A phenylalanine on one strand of the target was the most distinctive residue of this site, which also took in a proline-bearing helix and a second helix carrying arginine and lysine. The target was a DNA-binding response regulator from the Alteromonas/Salinimonas group, or possibly one domain of it. Every structure and outcome here was computed, and none came from an assay.

Target sequence: MLGKQVLHILVVENDPVTASSITRVMTGLGWQVDFAASGRAAQKLHLEKEYDVVLLDVALPDVEGTQLCAQIKQQQPSPPVLFISATEKGVATLPHHPGDDIAPDVSDIKDIIARCQALATSASFPVSA

Starting minibinder, 77 residues: SEEAEEEIEEDIEELRELEKMIKRVKKRLKKLKKKLKKEDGDDEELKKKIEELKLSIEFLRRFYNRVLEELRRRARQ

Structure prediction before any mutation:
Amino acid sequence: MLGKQVLHILVVENDPVTASSITRVMTGLGWQVDFAASGRAAQKLHLEKEYDVVLLDVALPDVEGTQLCAQIKQQQPSPPVLFISATEKGVATLPHHPGDDIAPDVSDIKDIIARCQALATSASFPVSA
Amino acid sequence: SEEAEEEIEEDIEELRELEKMIKRVKKRLKKLKKKLKKEDGDDEELKKKIEELKLSIEFLRRFYNRVLEELRRRARQ
């Protein structure tokens, strides 16, 4: 089955234009989107709600994005994380975790949508080992 | 209770930060509108940027109202 018709996305992004642009397209698809401008707000939302994908900007100004990703992965079942970046170099240095992905161009929202759908589909069929 | 007061204060501080973000986006929007008036030629990219800024302000206002409703809900408990 091709992924869910309605995805629940957490967007962690400090740039409001980027967050708004992505959220508008996702909402237009019928998806439910929550927004966090900081790691603290994202941690609160992650603990209170379940998400199909967490969209995480690695260009946040600290290790907070990396720490948030580690916190998300500690809780099972954990949502896949889609990393986005304002800089190509930041994305290239990220470790690739199993079940996560990287969208290298934040302006390519069609690509971001396709990657979210693929991640949500893969997470729906977890395979031990 | 002291825990409820701290959660309310955190929400108030989040609202203040969102207001600051909205002000910054509005300032950028004003600058781009001035630039659009000065440019005669190919303005389509600038028009798109201006529209994106307007939509981001509306997005931030919706998020602000959502945080405000959460704050009001907590204060009633």

The binder engaged the site with two helices. On the first, E10 and D11 formed salt bridges with target R40 and K44, while M21 and V25 rested on target P16. On the second, F59 lay across target A19, S20, T23 and F35, with L60 against P16 and F63 against F35.

Per the model, L55R moved binding neither up nor down, and it was not kept. The leucine had leaned on target R24 and hydrogen-bonded to S20. Arginine still reached R24, though it put like charges together and the hydrogen bond was gone.

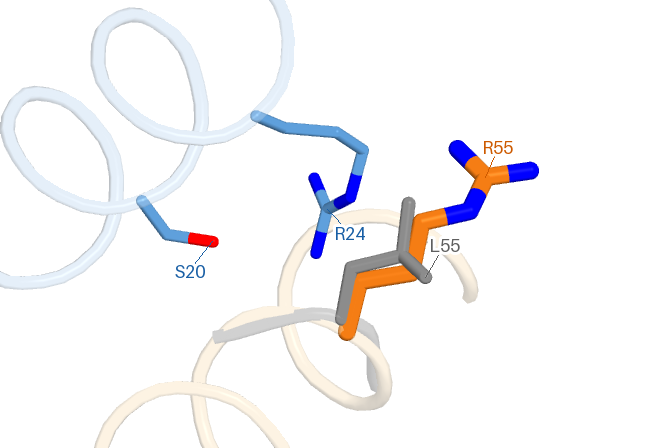
L55R near target S20 and R24, with the old side chain gray, the new one orange and the target's residues blue. Here and below, any dashes link polar atoms that lie close in one sampled model; the text goes by what most predictions agree on, which may be fewer bonds.

In the E52Y variant, predicted recognition of the target was poorer. The glutamate had only grazed target V17 and S21. A bulky ring may have fitted badly there, but the variant could not be placed reliably enough to tell.

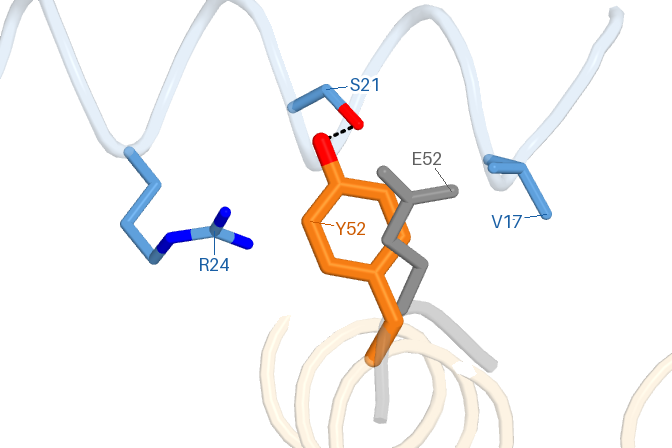
E52Y beside target V17, S21 and R24.

For predicted binding, M21V+L55D was very harmful, and no dependable pose emerged. Valine shortened the side chain covering target P16, while aspartate replaced the leucine against target R24. Either could have been responsible.

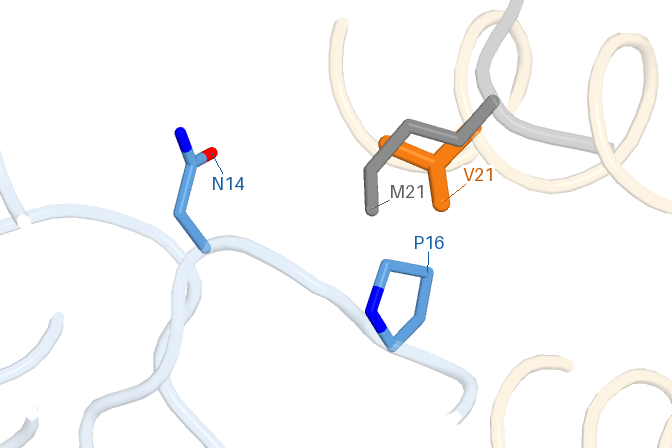
M21V beside target N14 and P16.

Per the model, E14Y+S56G+R66E probably impaired recognition. Binder E14 had skimmed target A41, S56 had touched V17, and R66 had paired with D34. The charge reversal would be expected to break that pair, and glycine can loosen a helix, but the variant's position was uncertain.

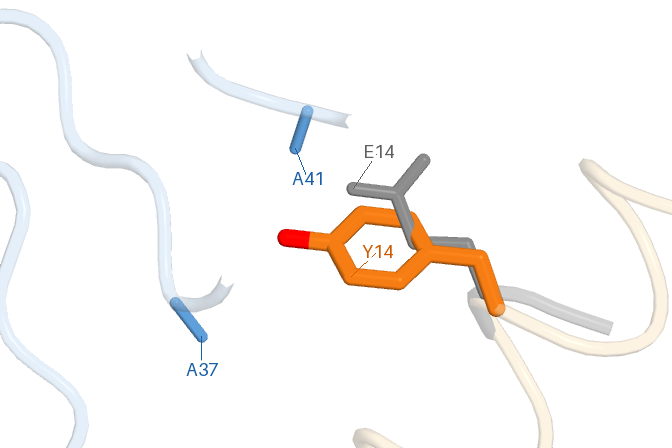
E14Y near target A37 and A41, with the variant laid onto the earlier design's pose.

After M21L+S56N+F63E, modelled binding fell sharply. The replacements altered side chains facing target P16, V17 and F35 at once, including an acid in place of an aromatic ring. With no trustworthy complex, their effects could not be separated.

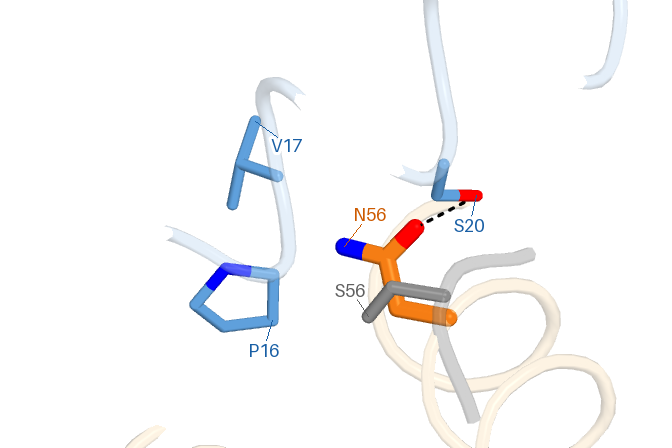
S56N beside target P16, V17 and S20.

In the E10W+S56L+F59T variant, predicted recognition was much poorer, and the binder found no convincing placement. It gave up the acid paired with target R40, added bulk beside V17 and removed the ring spanning A19 to F35.

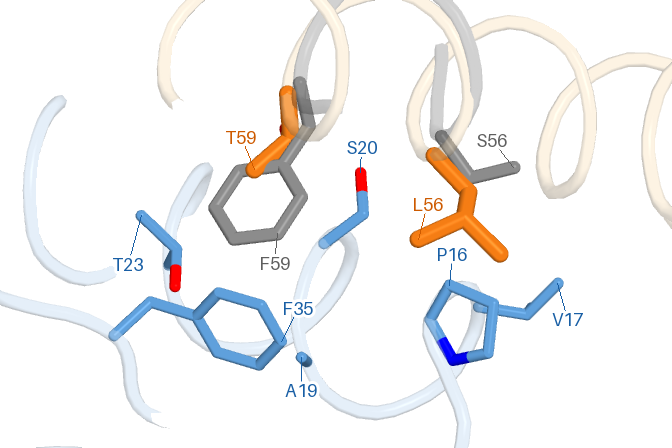
F59T and S56L near target P16, V17, A19, S20, T23 and F35, with the variant laid onto the earlier design's pose.

For computed binding, M21H+F59Y was strongly harmful. Both replacements brought polar groups to largely nonpolar contacts, histidine by target P16 and a hydroxyl on the ring by F35. Burying such groups can be costly, though no reliable pose supported that explanation.

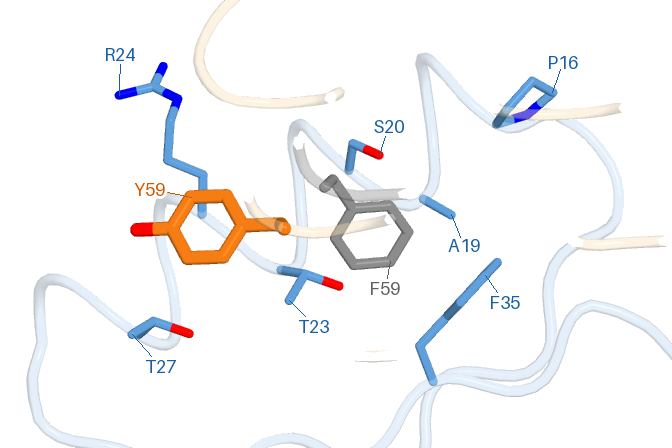
F59Y among target P16, A19, S20, T23, R24, T27 and F35.

Per the model, F63Q greatly enhanced recognition, and it became the best design so far. Glutamine kept the contact with target F35. On the other helix, binder E14 now settled against target A37 and A41 and hydrogen-bonded to S38. The slimmer, more flexible side chain may have let the first helix seat more closely.

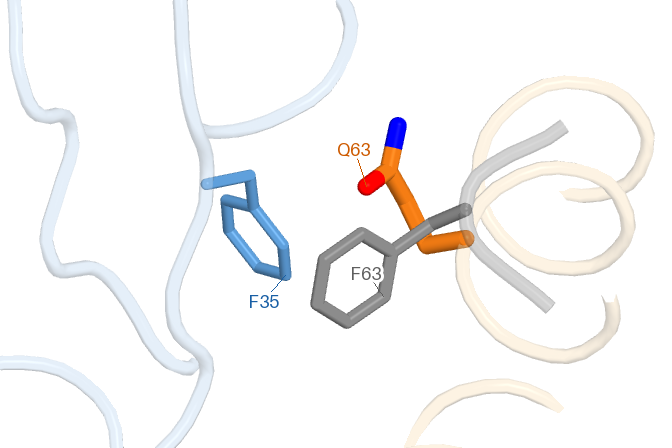
F63Q against target F35.

With Q63V, predicted binding moved downward from that design, so glutamine stayed. Valine still met target F35, but binder E14 lost its hold on A37, M21 shifted from F35 to A37, and S56 gained a contact with V17. Merely being smaller than phenylalanine did not seem to explain glutamine's advantage; its reach or polarity may have mattered.

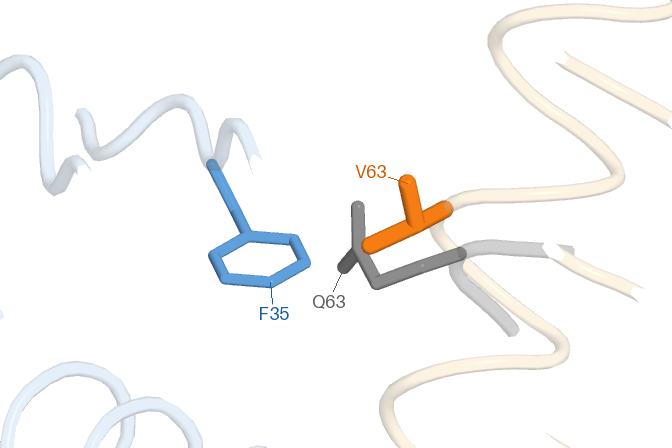
Q63V against target F35.

In the E14T+R24W variant, modelled recognition was intact but no better, and the pair was set aside. Threonine exchanged the hydrogen bonds to target A37 and S38 for one to R40, and tryptophan lost the binder arginine's bonds to target N14. Binder E17 picked up S38 and R40, which may have compensated.

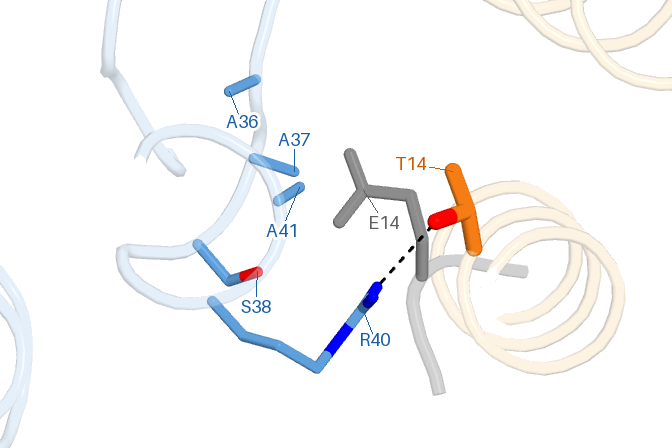
E14T near target A36, A37, S38, R40 and A41.

For predicted binding, V25T was inconsequential and was not adopted. The more polar threonine only brushed target P16, where valine had made firm contact, while binder S56 gained a hydrogen bond to that proline's backbone.

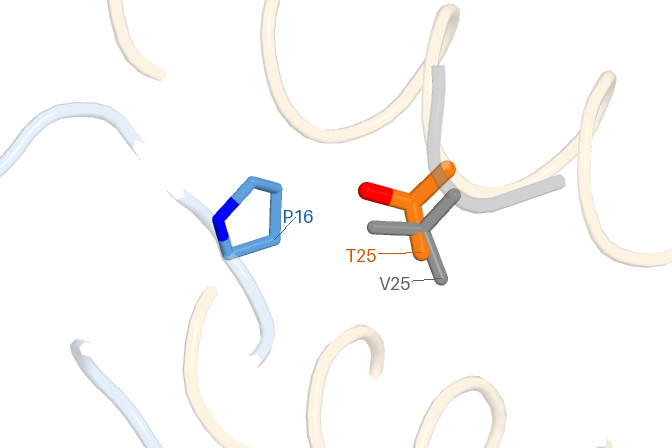
V25T beside target P16.

Per the model, E7D+E10V probably enhanced recognition, and both replacements were carried forward. In the best design so far, E7 had no lasting target contact and E10 hardly reached R40 and K44. Valine nestled against target R40, A41 and K44, plausibly using the nonpolar stems of the basic residues. Aspartate touched K44 but came near the like-charged E48. Neither replacement was tested alone.

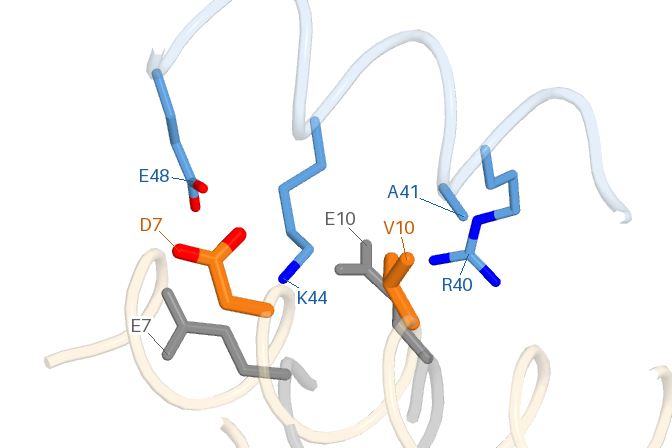
E10V and E7D near target R40, A41, K44 and E48.

After E52D, computed binding was essentially level, and the glutamate stayed. Both acids only skirted target V17. Binder S56 gained a contact with V17 as L55 lost its own with target R24.

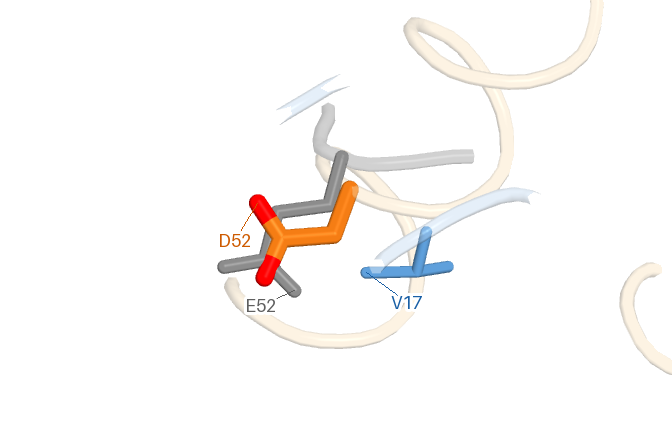
E52D beside target V17.

In the E13L+E14R+R24I variant, predicted recognition was far poorer. Leucine still touched target R40 but without the salt bridge. Arginine at 14 lost the hydrogen bonds to A37 and S38 and lay against A41 and L45, and isoleucine lost the bond to target N14. Binder V10 also left R40 and A41, and D11 parted from K44. New polar contacts from binder E17 and R28 apparently could not offset this unseating of the first helix.

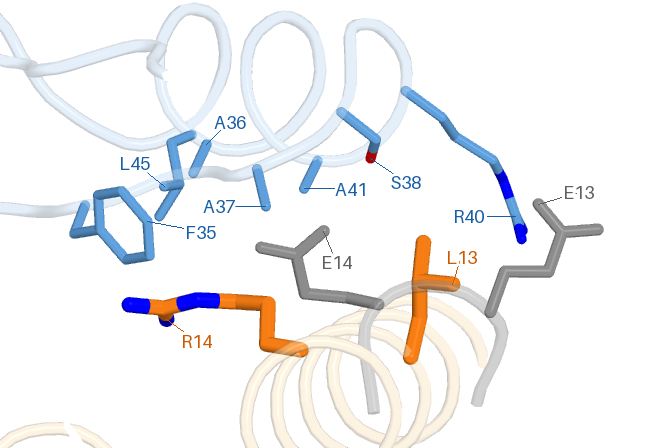
E14R and E13L near target F35, A36, A37, S38, R40, A41 and L45.

For modelled binding, E9W+F59S was severely harmful. Position 9 stayed at the margin of target R40, whereas serine gave up the ring's contacts with A19, T23 and F35 and scarcely reached S20. The missing ring was the likelier cause, despite new hydrogen bonds from binder S56 and Q63 to the target backbone.

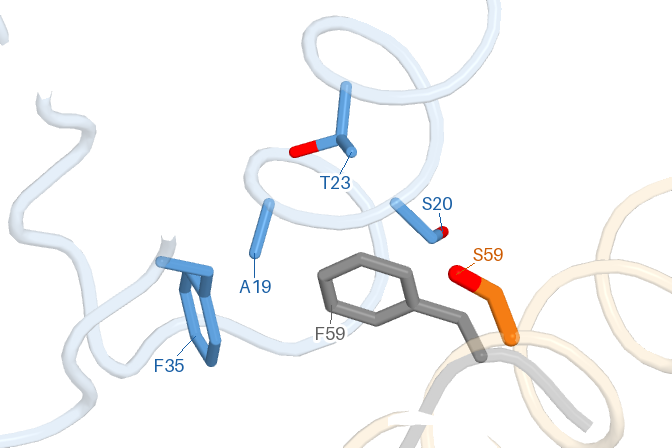
F59S near target A19, S20, T23 and F35.

Per the model, E13H+V25A+S56A probably improved recognition, and all three were kept. Histidine traded the salt bridge with target R40 for packing against it and a hydrogen bond to D62. A25 still touched target P16, and A56 met both P16 and V17. Binder M21 and L53 gained contacts with target D15 and V17 respectively, while L55 left target R24. Small, helix-friendly alanines may have allowed a closer fit, though the credit belonged to the set.

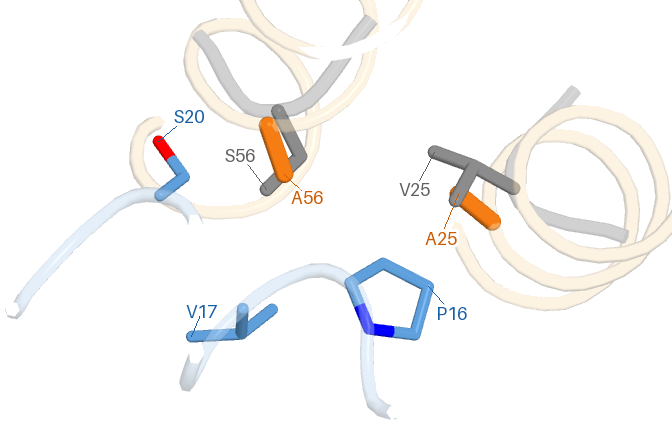
S56A and V25A near target P16, V17 and S20.

With M21L+F59V, predicted binding dropped steeply from the best design so far. Methionine had stretched across target N14, D15, P16 and F35, but leucine reached only N14, and valine kept only S20 of the ring's partners. Binder R24 lost a hydrogen bond to N14. Binder L60 and Q63 made new contacts with F35, seemingly too little to replace the lost cover.

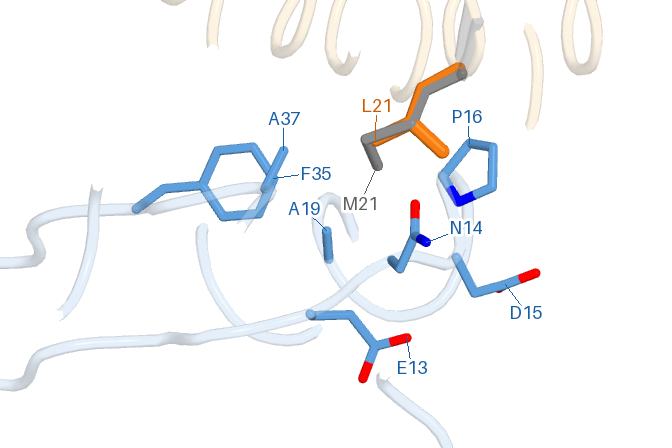
M21L near target E13, N14, D15, P16, A19, F35 and A37.

The best design overall carried E7D+E10V+E13H+V25A+S56A+F63Q. It had a confidently modelled interface and was predicted to bind far better than the start.

Final sequence: SEEAEEDIEVDIHELRELEKMIKRAKKRLKKLKKKLKKEDGDDEELKKKIEELKLAIEFLRRQYNRVLEELRRRARQ

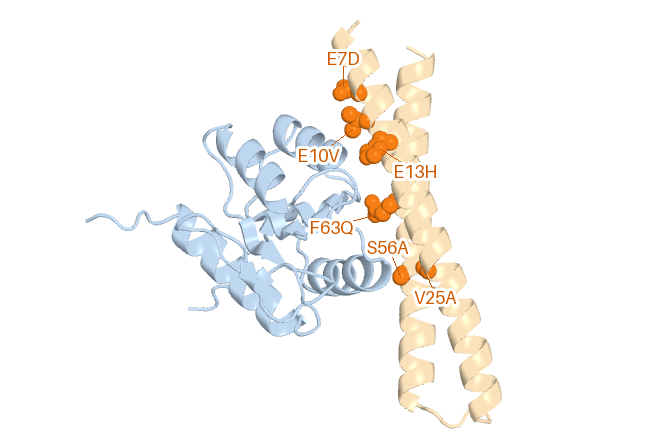
The whole final complex, with the target pale blue, the binder pale orange and the side chains that differ from the start as orange spheres.

The predictions favored a nonpolar core over target P16 and F35, made by phenylalanine at binder position 59 and a long, flexible methionine at 21. Every variant that replaced either fared far worse, although each also carried other replacements. Beside that core, glutamine at 63 was preferred to phenylalanine or valine, the clearest single-residue result. Alanines at 25 and 56 suited target P16 and V17 as part of a combined change.

Along the first helix, the predictions favored a compact nonpolar residue at 10 against target R40, A41 and K44, with acids at 7 and 11 near K44 and histidine at 13 between R40 and D62. Glutamate at 14 bonded to target A37 and S38, and arginine at 24 to N14, though one joint replacement of the two was tolerated. Single replacements at 52 and 55 brought no predicted gain. The changes to avoid were shrinking or adding polarity to the ring at 59, exchanging the methionine at 21, and placing tyrosine at 52 or, on the evidence of combined changes, a bulky residue at 14.